Engineer: The target is the MPN domain of UPF0758 protein VS_0182 from Vibrio atlanticus.

Target sequence: ALTSPSHTKLYLSSILRDRQREAFYILFLDNQNRVIKDEVMFEGTIDAASVYPREVVKRALHHNAAALILAHNHPSGVAEPSQADRRITRRLTDALALVDIRILDHFVVGDGEVISFAERGWI

Starting nanobody, numbered sequentially along the chain: EVQLVESGGGLVQPGRSLTLSCAASGFTFRLYIMGWYRQAPGKQRELVAAISNKYTLYADSVKGRFTISRDNAKNSIYLQMNSLRPEDTALYYCAASSINNLSKMYWGQGTQVTVSS

Co-folded model of the target and the binder:
Amino acid sequence: ALTSPSHTKLYLSSILRDRQREAFYILFLDNQNRVIKDEVMFEGTIDAASVYPREVVKRALHHNAAALILAHNHPSGVAEPSQADRRITRRLTDALALVDIRILDHFVVGDGEVISFAERGWI
Amino acid sequence: EVQLVESGGGLVQPGRSLTLSCAASGFTFRLYIMGWYRQAPGKQRELVAAISNKYTLYADSVKGRFTISRDNAKNSIYLQMNSLRPEDTALYYCAASSINNLSKMYWGQGTQVTVSS
């Protein structure tokens, strides 16, 4: 688990909050929860047709990640996760679990609020 | 060596104001996310406010009353506490975390704020 979820929310806000398009962002972590690399993985409407578990698995293995933190923004400013956000998160959790990579959290960044799936009990 | 030194705590009456300061050294200040946390006797340490270079985050219990700010030139953060209540009584800690390792927090020794009823 993250020691500092509030600080993670502020970091992700600095990257995602003011974007005009949806972006799906990943922090790739080592076994000590240090950030190995963070990057935008997908841009545009985030749904099952645009988020590819195969690509996330490939990138996670490339970085030798032990864990991931997921994030995306809602340009509308409303941070409440959609049903699609929840389904995509389950798909990725299942895919990464097959290769022993944990998804620690998923943050949804709005305008002034960031919602954590872990704090909601969804992860 | 990372150092965080809080100051500005004291005894104040309800409804009054107090400003806390935290001077930081031993790291590249502009690259760190900073925060104020507090711990009342018998309770768990809780977030009060956090600040990056661009954004702030507040606990619901202090929104509208407390303001966090940072001065990168002075390697310092501040907490302006207005309309203080007895429930704000706590030991207030400055905290820092690197954007490169968000699982590691550095802590100051704390400064006591007591709001007498």

Analyst: All structures and binding changes here are computed predictions, not measurements.

Engineer: The first step is Y55G in the binder's CDR2. The tyrosine lies against target S13, S14 and R17 and hydrogen-bonds to D18. Does the substitution weaken or strengthen the grip?

Analyst: It weakens the predicted grip, and no reliable pose emerges. Glycine probably gives up both the ring's packing and the hydroxyl's bond.

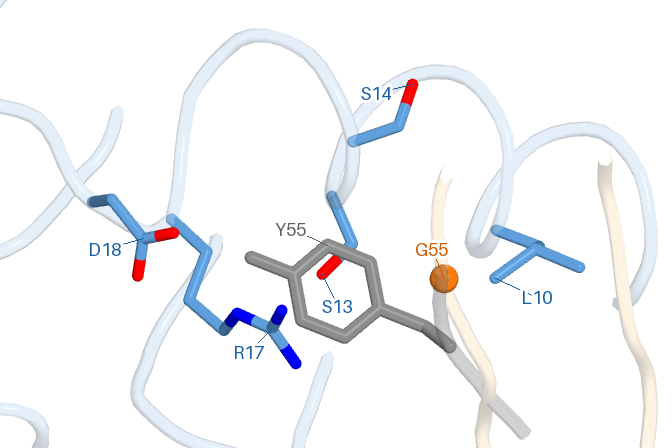
Y55G beside target L10, S13, S14, R17 and D18, with the old side chain gray, the new residue orange and the target blue. Here and below, any dashes link polar atoms that lie close in one sampled model; the text follows the consensus of the predictions, so the two can differ.

Engineer: Binder S52, also in CDR2, only grazes target L10. What does S52F do to affinity?

Analyst: It raises predicted affinity. The phenylalanine rests on target L10, Y11 and S14, although binder I33 loses contact with that tyrosine. The ring likely covers nonpolar helix surface beyond serine's reach. This becomes the parent sequence, on which the next step builds.

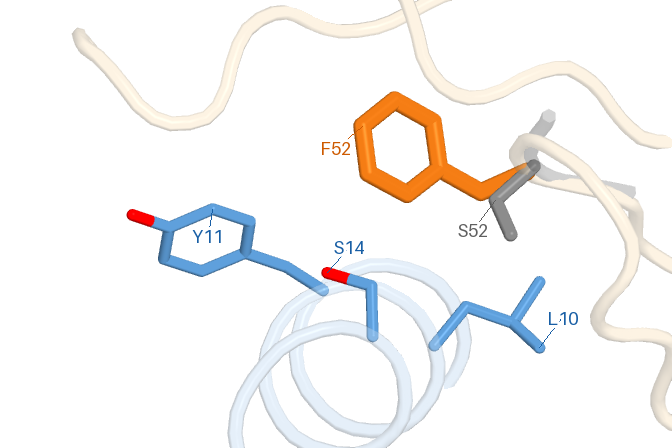
S52F beside target L10, Y11 and S14.

Engineer: In CDR3, binder I99 touches target Y11, binder N101 touches target R34, and binder M105 touches target S4 and H7. Is I99F with N101Y and M105E a gain, a loss or neutral?

Analyst: A large predicted loss, with no dependable pose. Putting a charge where methionine packed could be costly, but the three effects cannot be separated.

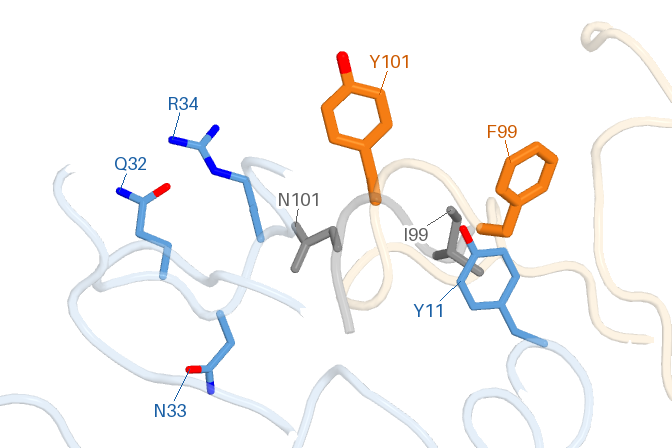
I99F and N101Y beside target Y11, Q32, N33 and R34.

Engineer: Binder M34 in CDR1 hardly reaches target H7. Is M34H likely to harm binding?

Analyst: No, it is predicted to be neutral. Histidine is just as marginal a contact, which may explain the indifference, though binder L102 picks up target T8. The parent sequence keeps methionine.

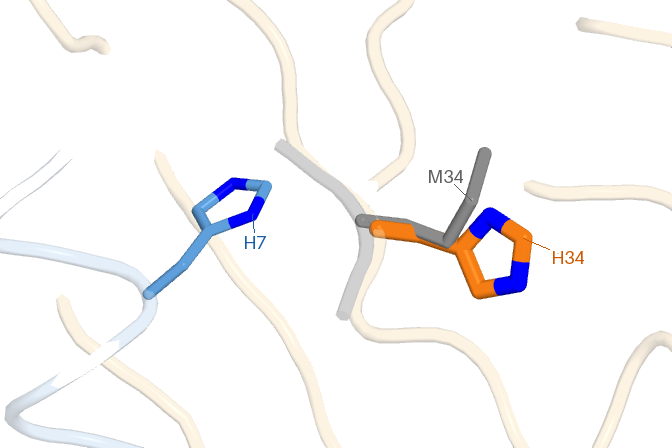
M34H beside target H7.

Engineer: Binder I33 in CDR1 rests on target H7, which binder A95 in CDR3 skims. Binder N100 pairs its backbone with that of target V35. Would I33H, A95S and N100M together be preferred over the parent sequence?

Analyst: No, the parent sequence is predicted to bind far better. The variant cannot be placed reliably. A polar ring may suit position 33 poorly, but that change is not isolated.

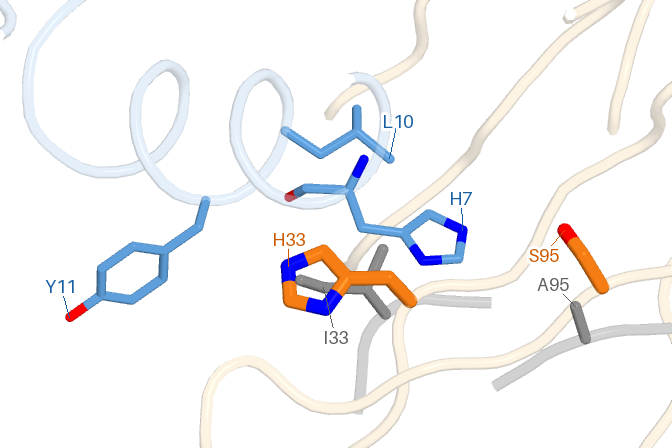
I33H and A95S beside target H7, L10 and Y11.

Engineer: Now I33H comes with S103N and M105S. Binder I33 contacts target H7, binder S103 hydrogen-bonds to target T3 and Q32, and binder M105 covers target S4 and H7. Does the grip tighten or loosen?

Analyst: The modelled grip loosens greatly, again without a trustworthy pose. Replacing two nonpolar neighbours of target H7 with polar ones is a plausible cause.

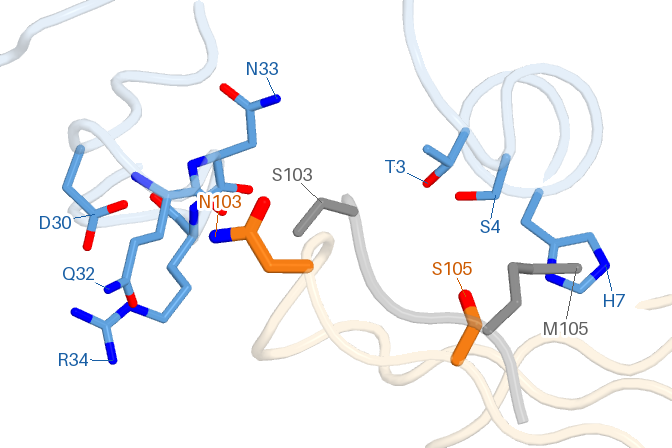
S103N and M105S, overlaid on the parent's pose, near target T3, S4, H7, Q32 and N33.

Engineer: Binder M34 and CDR2 residue I51 just brush target H7 and L10, respectively, while binder S97 in CDR3 hydrogen-bonds to that histidine. What do M34Y, I51Q and S97L do to affinity?

Analyst: They sharply reduce predicted affinity and leave the pose uncertain. Leucine cannot make serine's side-chain hydrogen bond, though the other substitutions may contribute.

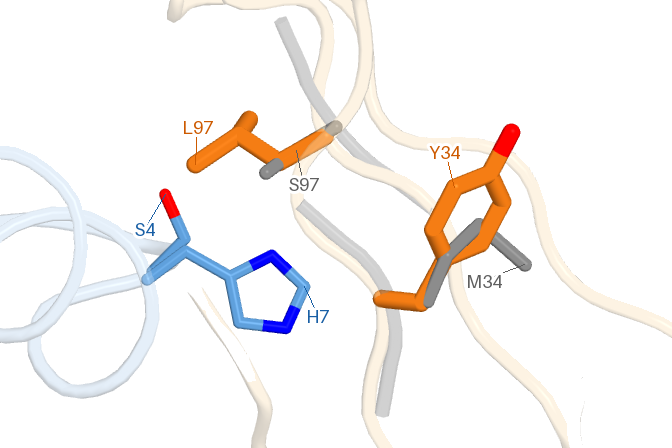
S97L and M34Y, overlaid on the parent's pose, near target S4 and H7.

Engineer: Next are I33V, Y55G and N101Y. Binder I33 meets target H7, binder Y55 meets target S13, S14, R17 and D18, and binder N101 meets target R34. Gain, loss or neutral?

Analyst: A predicted gain, and all three enter the parent sequence. Binder V33 contacts target H7 and L10. Binder Y101 lies against target N33 and R34 and hydrogen-bonds to the backbone of Q32, while binder L102 gains target H7 and T8. These contacts may outweigh the costs: binder G55 only skims target L10, and binder K54 loses its salt bridge to target D18. No single substitution can take the credit.

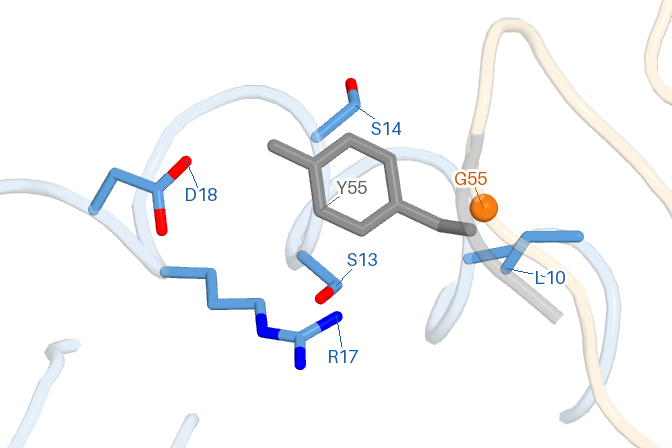
Y55G beside target L10, S13, S14, R17 and D18.

Engineer: With binder G55 scarcely touching target L10, is reversing it with G55Y likely to be harmful?

Analyst: No, it is predicted to help, and it is carried forward. Tyrosine settles against target L10, S13 and R17. It beats glycine in both backgrounds, probably by covering more helix, so the previous gain apparently came despite Y55G.

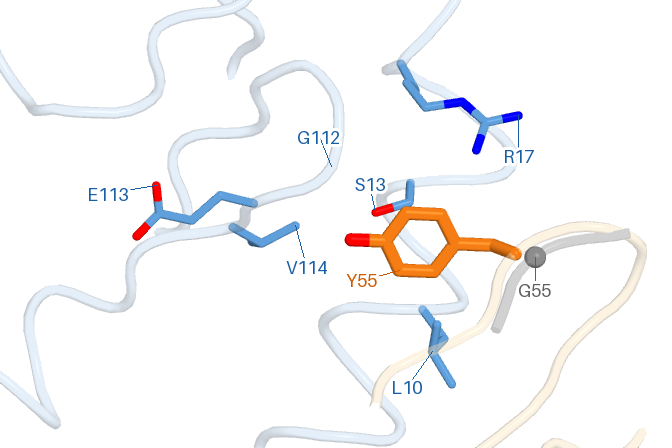
G55Y beside target L10, S13, R17 and G112 to V114.

Engineer: Binder G35 in CDR1 grazes target H7, binder F52 covers target L10, Y11 and S14, and binder I99 also meets that tyrosine. Would G35Y, F52V and I99F be preferred?

Analyst: No, the predictions strongly favor the parent sequence and give the variant no convincing pose. Valine may cover too little, and either new ring could crowd the interface.

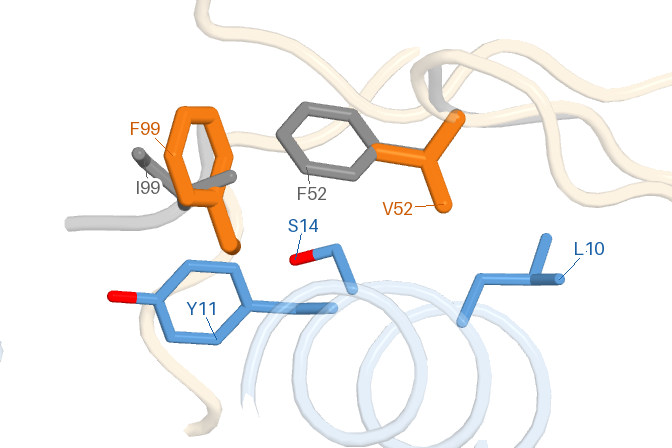
I99F and F52V, overlaid on the parent's pose, near target L10, Y11 and S14.

Engineer: Binder I99 touches target Y11, binder N100 pairs with the backbone of target V35, and binder Y101 engages target Q32, N33 and R34. Do I99P, N100R and Y101N weaken or strengthen the grip?

Analyst: They strengthen the predicted grip and join the parent sequence. Proline still meets target Y11. Arginine keeps the backbone bond, leans on target V35 and forms a salt bridge with target D38, while asparagine touches only target R34. Binder L102 leaves target H7, T8 and Y11 for L29 and a backbone bond with N33. The charge pair and a stiffer, repositioned loop may both help, but neither is isolated.

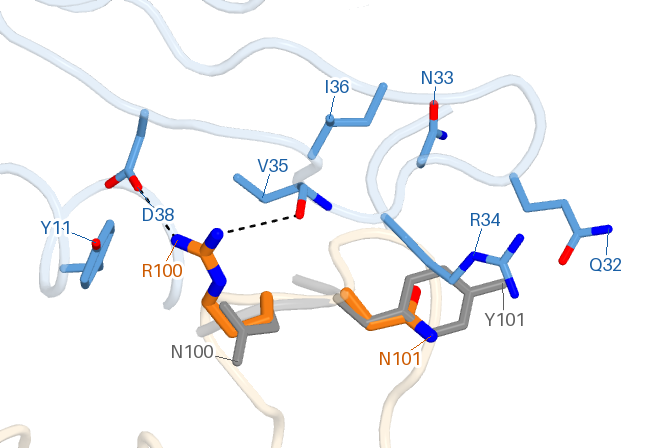
N100R and Y101N beside target Y11, Q32 to I36, and D38.

Engineer: Binder T56 in CDR2 brushes target L10, binder N101 contacts target R34, and the backbone of binder S103 bonds to target T3. What do T56P, N101H and S103T do to affinity?

Analyst: They greatly reduce computed affinity. Those contacts persist, threonine adds target N33, and binder Y55 loses target S13. Such small shifts do not explain the drop.

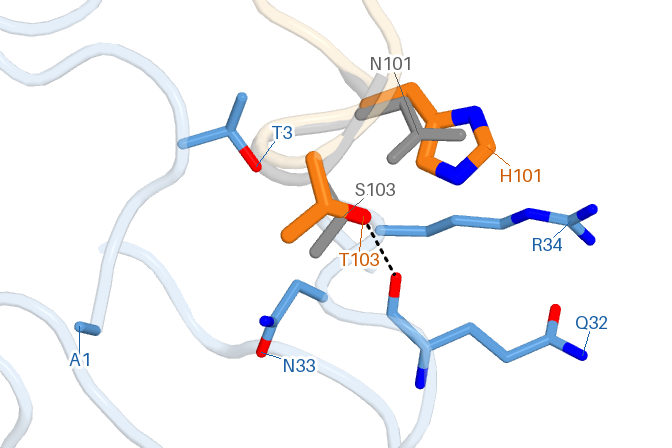
S103T and N101H beside target A1, T3, Q32, N33 and R34.

Engineer: Binder G35 makes only glancing contact with target H7. Is G35L alone a gain, a loss or neutral?

Analyst: A large predicted loss. Leucine finds no stable target contact. Target H7 gains packing from binder S97 but loses contact with binder M105 and its hydrogen bond to the binder's framework Y37. Bulk here probably disturbs the fit around the histidine.

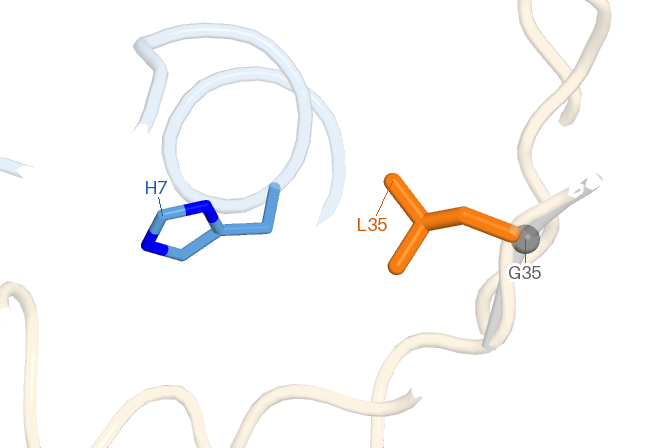
G35L beside target H7.

Engineer: Binder R100 has packing and a backbone bond with target V35, plus the salt bridge to target D38. Is R100Y likely to hurt?

Analyst: No, the prediction is neutral, so arginine stays. Tyrosine retains the interactions with target V35 and trades the salt bridge for packing and a hydrogen bond with target Y11, which seems to compensate.

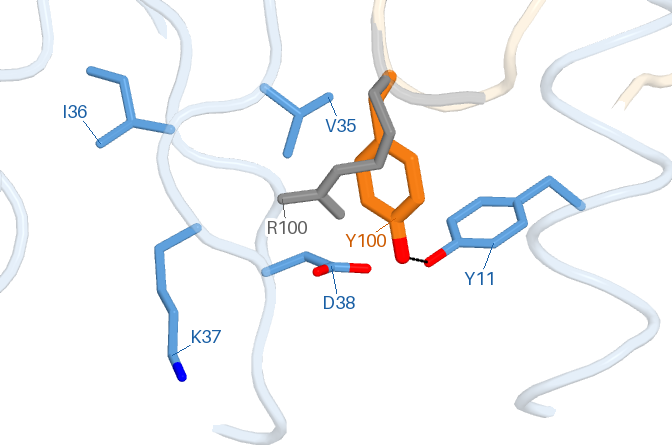
R100Y beside target Y11 and V35 to D38.

Engineer: Binder M105 sits against target S4 and H7. Would M105L be preferred?

Analyst: No, neither is predicted to bind better, and methionine stays. Leucine meets target T3 and S4 instead, suggesting that another aliphatic side chain of similar size can serve.

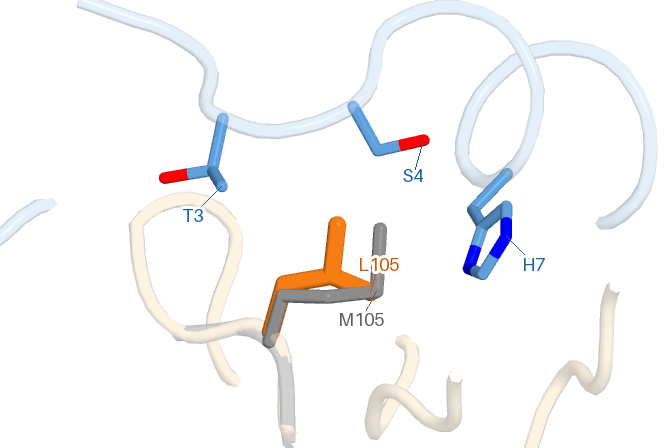
M105L beside target T3, S4 and H7.

Engineer: Target H7 is skimmed by binder G35 and hydrogen-bonded by binder S97, while the backbone of binder S103 bonds to target T3. Do G35T, S97M and S103D strengthen or weaken the grip?

Analyst: They weaken the modelled grip. Threonine hydrogen-bonds to target H7, methionine covers target S4 and H7, and aspartate touches and bonds to target N33 rather than T3. Binder L57 shifts from target S6 to K9, and binder Y37 now rests against target H7 without its hydrogen bond. That bond also disappears with G35L, so its loss may matter.

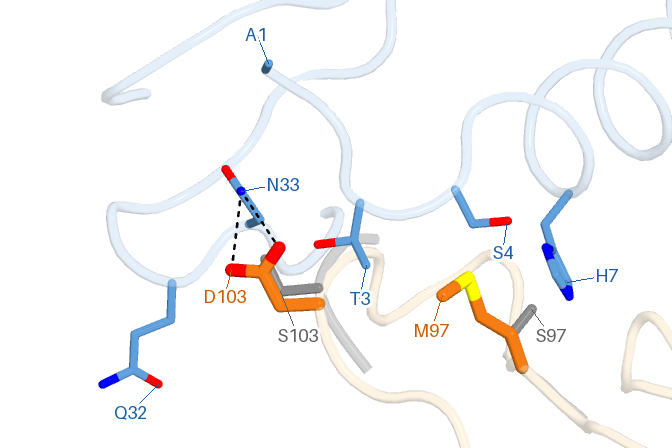
S103D and S97M beside target T3, S4, H7, Q32 and N33.

Engineer: Binder P99 rests on target Y11. What does P99Y do to affinity?

Analyst: It cuts predicted affinity steeply. The new ring still meets target Y11 and binder S97 adds packing against target H7, but binder R100 stops leaning on target V35. A bulky aromatic may distort the loop, consistent with both combinations containing I99F faring badly.

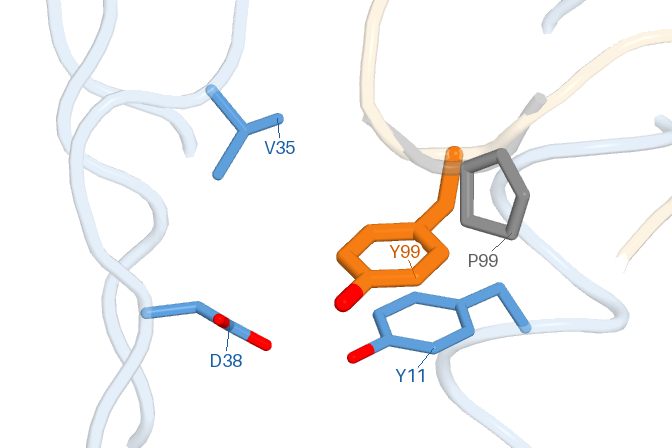
P99Y beside target Y11, V35 and D38.

Engineer: Which design ranks highest overall?

Analyst: The one carrying I33V, S52F, I99P and N100R. It is predicted to bind far better than the start, with a confidently modelled interface.

Final sequence: EVQLVESGGGLVQPGRSLTLSCAASGFTFRLYVMGWYRQAPGKQRELVAAIFNKYTLYADSVKGRFTISRDNAKNSIYLQMNSLRPEDTALYYCAASSPRNLSKMYWGQGTQVTVSS

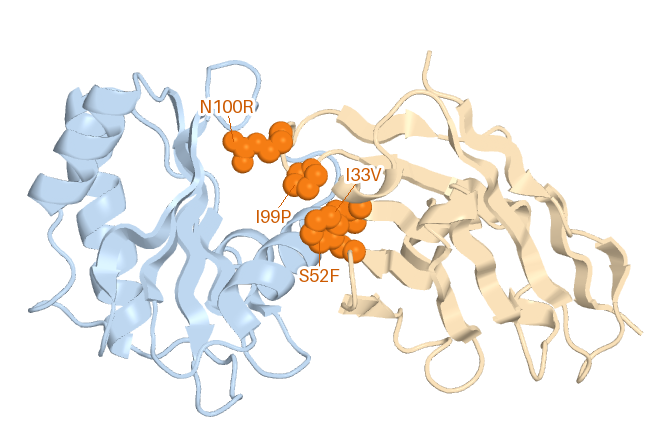
The final complex, with the target pale blue, the binder pale orange and side chains that differ from the start as orange spheres.

Engineer: What does this target want from a binder?

Analyst: The predictions favor aromatic rings at binder positions 52 and 55, covering the target helix from L10 to R17. Single substitutions support both. Beside them, binder K54 pairs with target D18.

Around target H7, they favor a binder with an aliphatic residue at 33, glycine at 35, and hydrogen bonds from Y37 and S97. Methionine or leucine serves at 105.

In the binder's CDR3, they favor proline over tyrosine at 99, and either arginine or tyrosine at 100. Backbone bonds from positions 100, 102 and 103 tie this loop to target V35, N33 and T3.

They disfavor glycine at binder position 55, bulk at 35 and aromatics at 99. Polar replacements at 33 or 105 and large nonpolar ones at 97 also look risky, though that evidence comes only from combined substitutions.